The target is a blue-light sensor from Comamonadaceae that uses FAD as its chromophore. Its binding site is a largely hydrophobic patch where a helix meets strands, bordered by acidic loops.

Target sequence: MTPTSTPLYEILYVSTLAPDAPLSVVGDIAAKARLANAERAITGLLVFDGMRFCQQLEGGQKQVLALLERIRQDSRHINLQVLHHGELAARRFKRFSLGYCLVEDDDVLERMESLDGQAALDAFAGLLSGLDLDS

Starting minibinder, 75 residues: NKKIEKLIEEIKILADKLKKGNLSKKERKKIVRKIKRLFFKLFIEIEKSGEEEKYKGTIVEKLEKKVEKALAKYQ

Predicted structure:
Amino acid sequence: MTPTSTPLYEILYVSTLAPDAPLSVVGDIAAKARLANAERAITGLLVFDGMRFCQQLEGGQKQVLALLERIRQDSRHINLQVLHHGELAARRFKRFSLGYCLVEDDDVLERMESLDGQAALDAFAGLLSGLDLDS
Amino acid sequence: NKKIEKLIEEIKILADKLKKGNLSKKERKKIVRKIKRLFFKLFIEIEKSGEEEKYKGTIVEKLEKKVEKALAKYQ
């Protein structure tokens, strides 16, 4: 057996806040995601632009995929689309971070819905320069 | 905390626009979207400040009710 590190895995998805979700749900989603992800050794980023969420998750493959499945079942958002998934050489984030869009273009996450693979990763990287992060 | 107070004031102004304005559907959607984004930012700033007890059980609840009342006008 070759001594290799356990590969990290990442996913990147976009989803839409459920149309009739109360405003308190926005805060609850952010708080609960941080706690749940810390318990599973998952790091990443959650971004919200007022309508859509964009989330990158990174960690062990089983943990990341299990968390994605729980997120898919969450009725507080709809239209979840996985834009990218795959192995990751090193974590992008030290912990799970929260961000909100400072950019003037409200449609960035909407345009990301039509991307996948490297194009989605490139758009995600461009998004990071325009965010205010909580950590 | 000046950041939190500015966010609360900005949200109040947008909620008032929803109540007063004879807004197009497109204009209303933009304002609602901005309010939701500002709530996300507001929760982040409250957590960063450590002032959850000062804001969440009173001031934020009143602000949420003001916004929901303004939104109900379009139903």
């Amino acid at each position: 057996m070759t001594p290799t590190s356990t590969p990290l895995y990442e996913i990147l998805y976009v989803s839409t806040l459920a149309p009739d979700a109360p405003l308190s749900v926005v805060g609850d989603i952010a708080a609960k995601a941080r706690l749940a992800n810390a318990e599973r050794a998952i790091t990443g980023l959650l971004v919200f632009d007022g309508m859509r969420f964009c989330q990158q998750l990174e960690g062990g493959q089983k943990q990341v995929l299990a968390l994605l499945e729980r997120i898919r079942q969450d009725s507080r958002h709809i239209n979840l689309q996985v834009l990218h998934h795959g192995e990751l050489a090193a974590r992008r984030f030290k912990r799970f971070s929260l961000g909100y869009c400072l950019v003037e273009d409200d449609d960035v996450l909407e345009r990301m819905e039509s991307l996948d693979g490297q194009a989605a990763l490139d758009a995600f990287a461009g998004l990071l320069s325009g965010l205010d992060l909580d950590s | 905390n000046k950041k939190i107070e500015k966010l609360i004031e900005e949200i109040k102004i947008l909620a008032d626009k929803l109540k007063k304005g004879n807004l197009s559907k497109k204009e209303r959607k933009k304002i609602v979207r901005k309010i939701k984004r500002l709530f996300f930012k507001l929760f982040i700033e409250i957590e960063k400040s450590g002032e959850e007890e000062k804001y969440k059980g009173t001031i934020v609840e009143k602000l949420e009710k003001k916004v929901e009342k303004a939104l109900a006008k379009y139903q």

Helix 2 of the binder lies across the patch, setting Phe40 against target Val26, Ala30, Phe48 and Tyr100, while helix 4 reaches target Leu23 and Ser24. All structures and binding outcomes here are computed predictions, not measurements. Each candidate is made from, and compared with, the best design so far, called the template.

The first candidate, F40K/K41L, is predicted to hurt binding severely. In the template, Phe40 covers the patch and Lys41 rests on target Tyr100, but the candidate cannot be placed reliably. Burying a charged lysine among nonpolar side chains is a likely cause, although the two mutations are not tested separately.

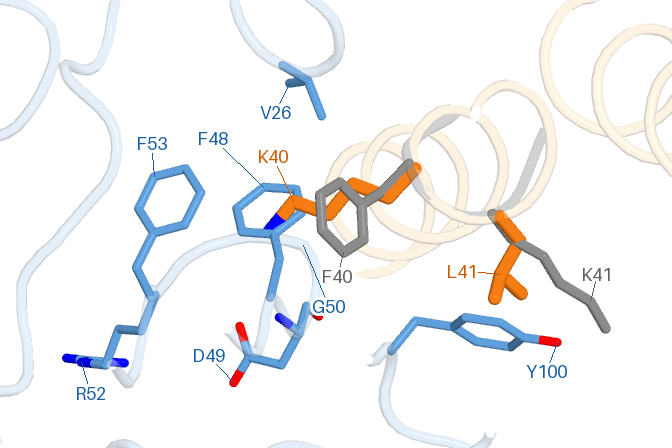
F40K/K41L is laid onto the template's pose near target Val26, Phe48 and Tyr100, with old side chains gray, new ones orange and target residues blue. In every panel, a dashed line is a polar contact in that particular model; some don't hold up in repeat predictions, and the text doesn't count them.

If the binder undergoes K41T/E64D, its complex is expected to form about as readily. Threonine keeps the contact with target Tyr100, while the shorter aspartate only grazes target Leu23 and Ser24, the latter previously contacted by glutamate. Neither original side chain appears essential, and the template stays.

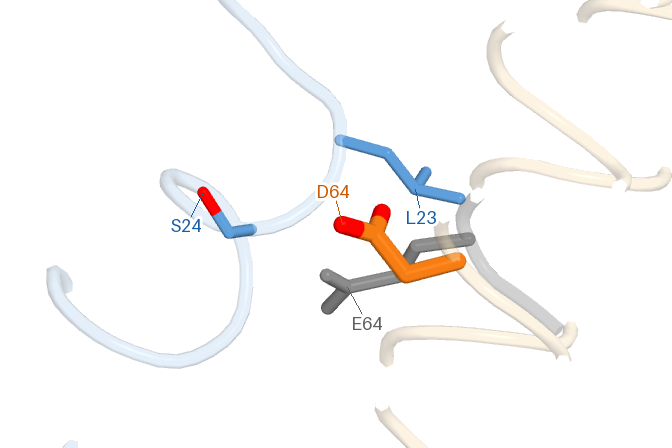
E64D is shown beside target Leu23 and Ser24.

Introducing R33F/R37E sharply lowers predicted binding. The template's Arg33 and Arg37 form salt bridges with target Asp49 and Asp106, respectively, whereas the candidate finds no dependable binding position. Removing both positive charges and adding a carboxylate probably makes a poor match for these acidic loops.

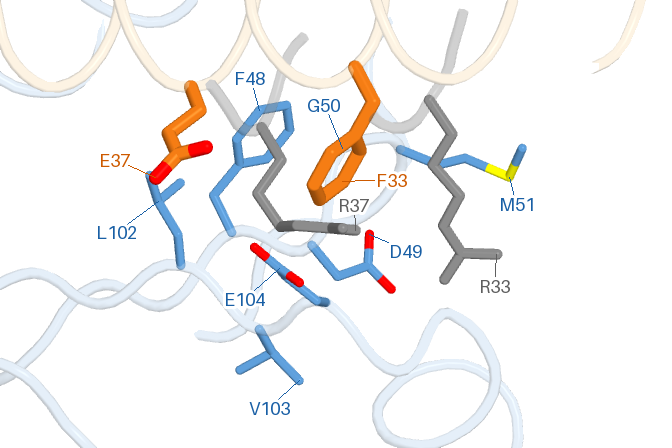
R33F/R37E is shown with target Asp49, Gly50, Met51 and Glu104.

For the K36Q candidate, modelled affinity stays level. Glutamine retains lysine's packing against target Phe48 and Gly50 but loses target Leu23. This suggests that a neutral side chain of sufficient reach can serve here, though the template keeps its lysine.

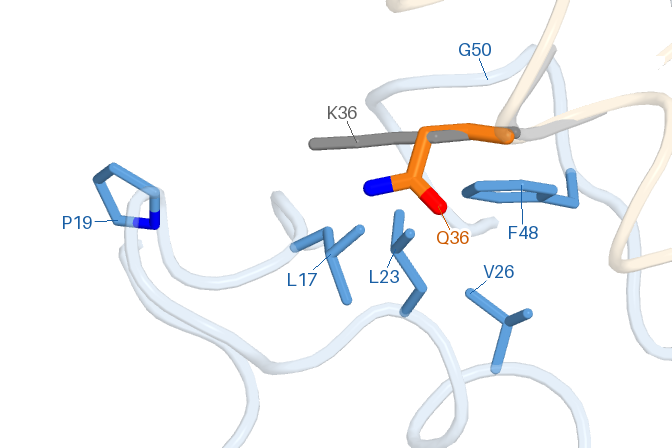
K36Q is shown with target Leu23, Phe48 and Gly50.

Next comes F43H, which is predicted to enhance binding. Both rings lie against target Gly27, where the lack of a side chain exposes the helix backbone. A smaller, more polar ring may suit that surface, but the contacts do not clearly explain the gain. This candidate becomes the template.

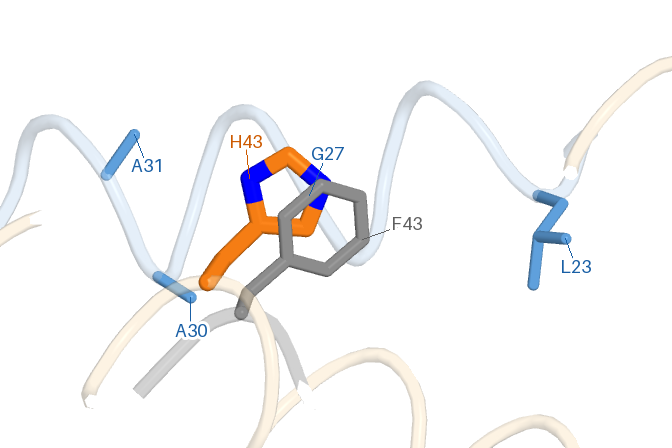
F43H is shown with target Gly27, Ala30 and Ala31.

With K48D, computed affinity roughly matches the template's. Lysine lies against target Asp134, and aspartate instead forms a salt bridge with target Arg34. One peripheral interaction seems to substitute for another, and the mutation is not kept.

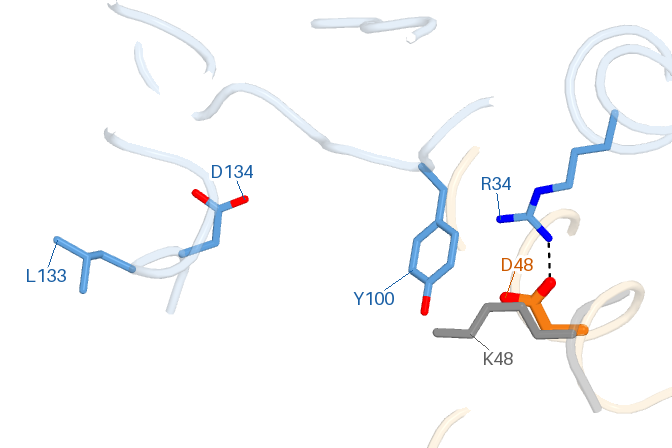
K48D is shown with target Arg34 and Asp134.

The pair E47W/K48D neither helps nor hurts predicted binding. Tryptophan gives up glutamate's salt bridge to target Arg34 and leans on target Leu35. Binder Asp48 takes over the bridge but sits near the like charge of target Asp134. Gains and losses may cancel, and the template stands.

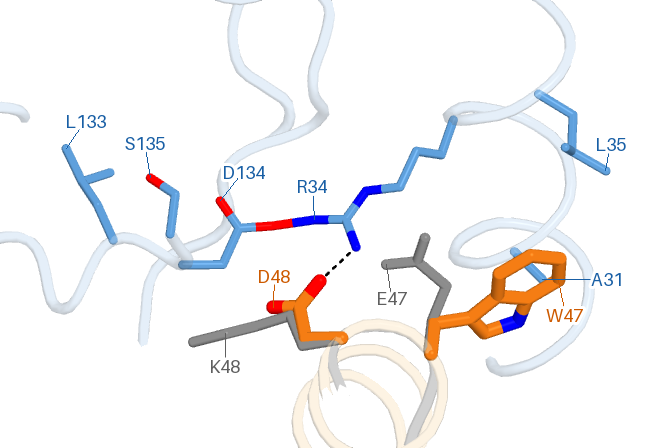
E47W/K48D is shown with target Arg34, Leu35 and Asp134.

After R33G/F40M, the complex is expected to form less readily. Glycine loses arginine's salt bridge to target Asp49 and its hydrogen bonds to the loop backbone, and only brushes target Gly50. Methionine still occupies the patch, exchanging target Leu46 for Phe53. The missing arginine is a plausible cause, though losing the aromatic ring may also matter.

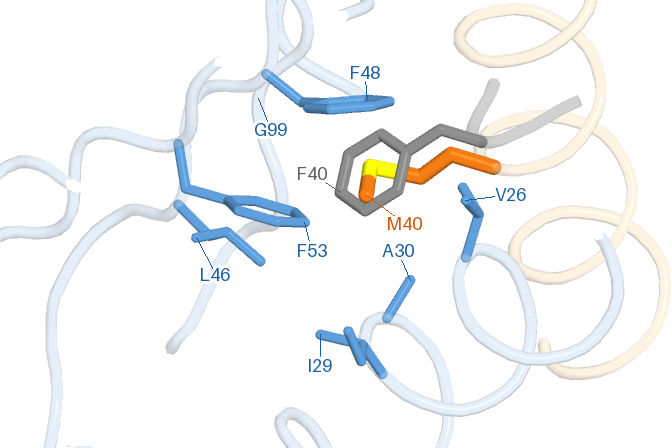
F40M is shown with target Val26, Leu46, Phe48 and Phe53.

Introducing F40W/K41Q raises predicted binding. Tryptophan keeps phenylalanine's contacts, adds target Ile29, Phe53 and Leu98, and hydrogen-bonds to the backbone of target Gly99. Glutamine stays on target Tyr100 but lacks lysine's salt bridge to target Asp132. The larger indole, with its NH donor, probably fits the patch better, although the gain belongs to the pair. Both mutations enter the template.

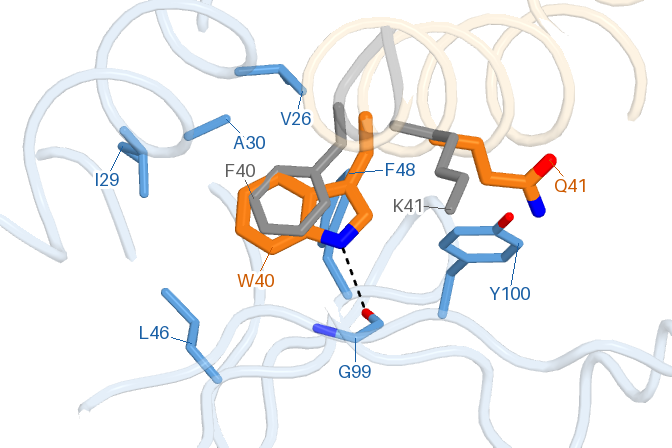
F40W/K41Q is shown with target Ile29, Phe48, Gly99 and Tyr100.

For the K36D candidate, modelled affinity falls steeply. Lysine lies along target Leu17, Phe48 and Gly50, whereas aspartate makes no lasting contact. Because glutamine is tolerated in an earlier template, loss of positive charge alone is an unlikely explanation. A short, negative side chain probably packs poorly and is unwelcome near the loop bearing target Asp49.

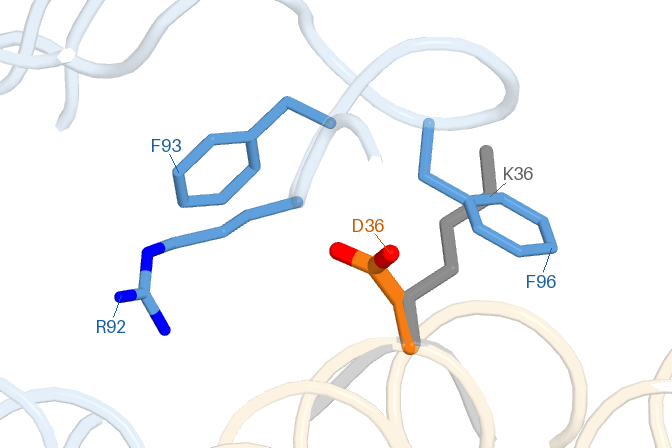
K36D is shown with the template laid onto the new pose, near target Arg92, Phe93 and Phe96.

The prediction for E47D is essentially no change in binding. Shortening the side chain breaks the salt bridge to target Arg34, leaving only glancing contact with that residue and target Ala30. The bridge appears to contribute little overall, and the template is unchanged.

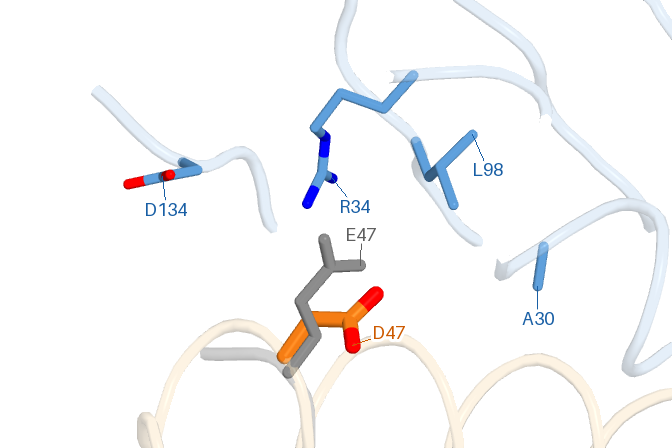
E47D is shown with target Ala30, Arg34 and Asp134.

With F39L/E64I, computed affinity increases. Leucine keeps phenylalanine's contact with target Leu23 but not Val26. Isoleucine gives up glutamate's hydrogen bond to the backbone of target Ser24 and also settles against Leu23. Together they may enclose this target leucine in a better-fitting aliphatic cluster, and both are carried forward.

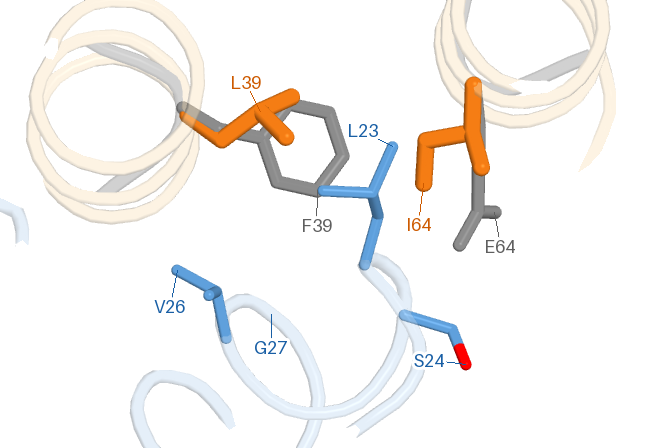
F39L/E64I is shown with target Leu23, Ser24 and Val26.

The combination K6R/R37Y neither helps nor hurts predicted binding. Binder position 6, in helix 1, has no stable target contact with either side chain. Tyrosine loses arginine's salt bridges to target Glu104 and Asp106, but rests on target Asp49 and Tyr100 and hydrogen-bonds to the backbone of target Cys101. These contacts may compensate, and the template stays.

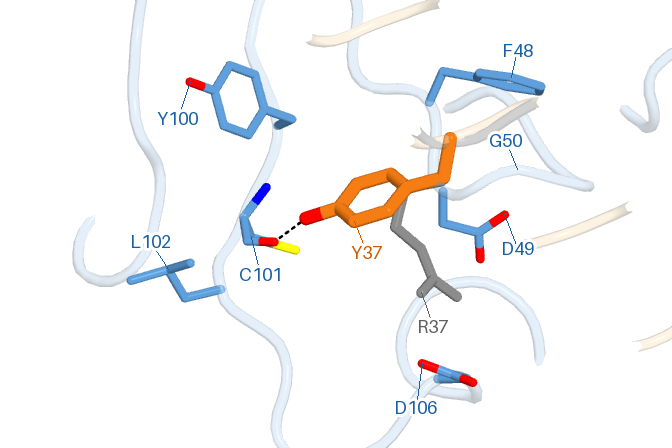
R37Y is shown with target Asp49, Tyr100, Cys101 and Asp106.

If the binder undergoes R37Y/E47H, its complex is expected to form about as readily. Tyrosine again trades salt bridges for the backbone of target Cys101, while histidine touches target Arg34 without glutamate's charge pairing. Neither position seems to require a charge, but neither mutation is adopted.

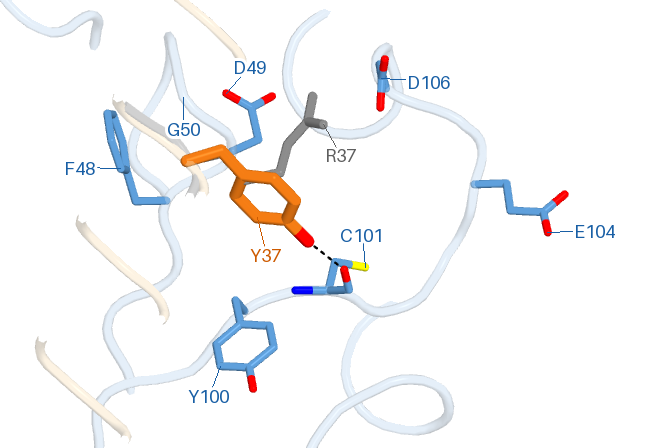
R37Y is shown with target Asp49, Cys101, Glu104 and Asp106.

Introducing E10Q/R37Y leaves predicted binding intact and the template in place. Binder position 10 makes no persistent target contact before or after, and tyrosine repeats its hydrogen bond to target Cys101. Similar results with different partner mutations suggest that tyrosine and arginine are roughly interchangeable here.

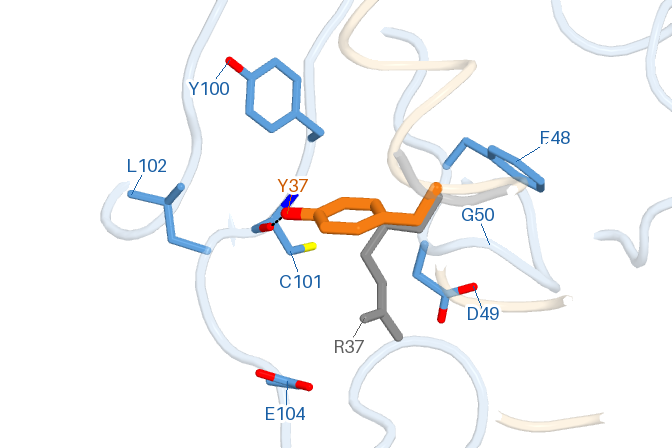
R37Y is shown with target Asp49, Cys101 and Leu102.

For the I64M/V67E candidate, modelled affinity falls greatly. The template's Ile64 and Val67 both press against target Leu23, and neither replacement holds a target contact. A carboxylate in this nonpolar cluster is probably disruptive, although the more flexible methionine may share responsibility.

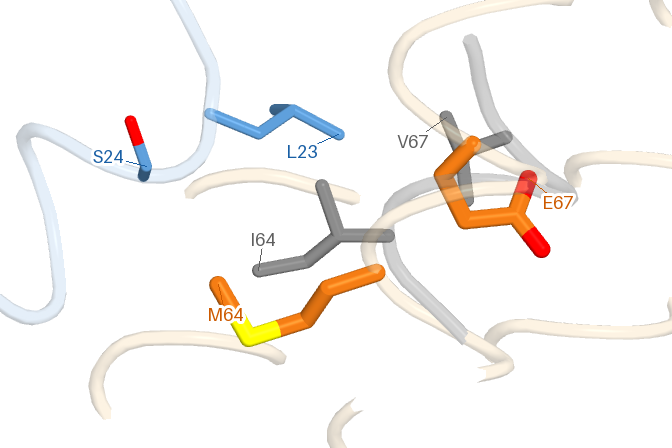
I64M/V67E is shown with target Leu23 and Ser24.

On its own, E47H is predicted to do little to binding and is not kept. Histidine lies against target Arg34, losing the salt bridge but also removing a negative charge near target Asp134. The two effects may offset each other.

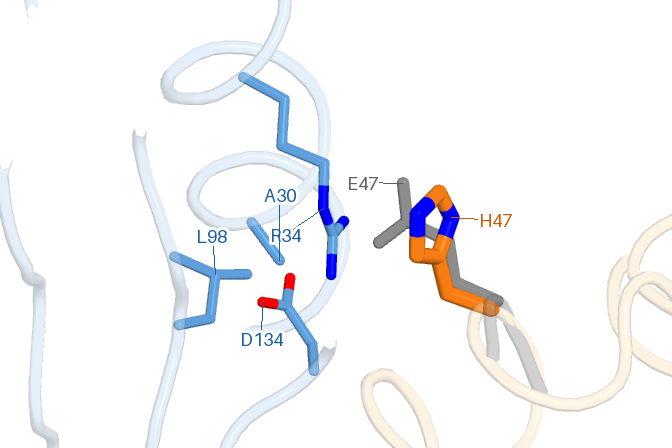
E47H is shown with target Arg34, Leu98 and Asp134.

The best design is therefore the template carrying F39L/F40W/K41Q/F43H/E64I, whose predicted binding is far better than that of the starting minibinder.

Final sequence: NKKIEKLIEEIKILADKLKKGNLSKKERKKIVRKIKRLLWQLHIEIEKSGEEEKYKGTIVEKLIKKVEKALAKYQ

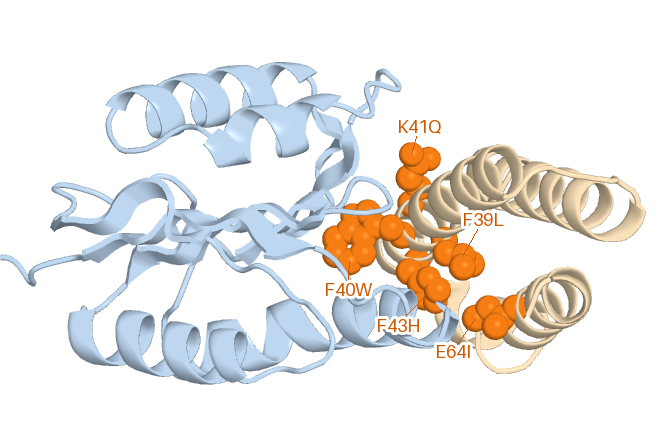
The final complex is shown with the target pale blue, the binder pale orange and the side chains that differ from the start as orange spheres.

Against this target, the predictions favor a hydrophobic center with a positive flank facing the acidic loops. At binder position 40, the preferred design uses tryptophan, introduced together with Gln41, to cover the patch around target Phe48 and bond to the backbone of target Gly99. Histidine is favored over phenylalanine at binder position 43, opposite target Gly27, and aliphatic side chains at positions 39, 64 and 67 gather around target Leu23.

On the flank, the predictions favor keeping binder Arg33, a long side chain such as lysine or glutamine at 36, and arginine or tyrosine at 37. Binder positions 47 and 48 accept varied chemistry without evident gain. The clearest change to avoid is aspartate at 36. Paired mutations also argue against charge at 40 or 67, an acid at 37, and removal of the arginine at 33.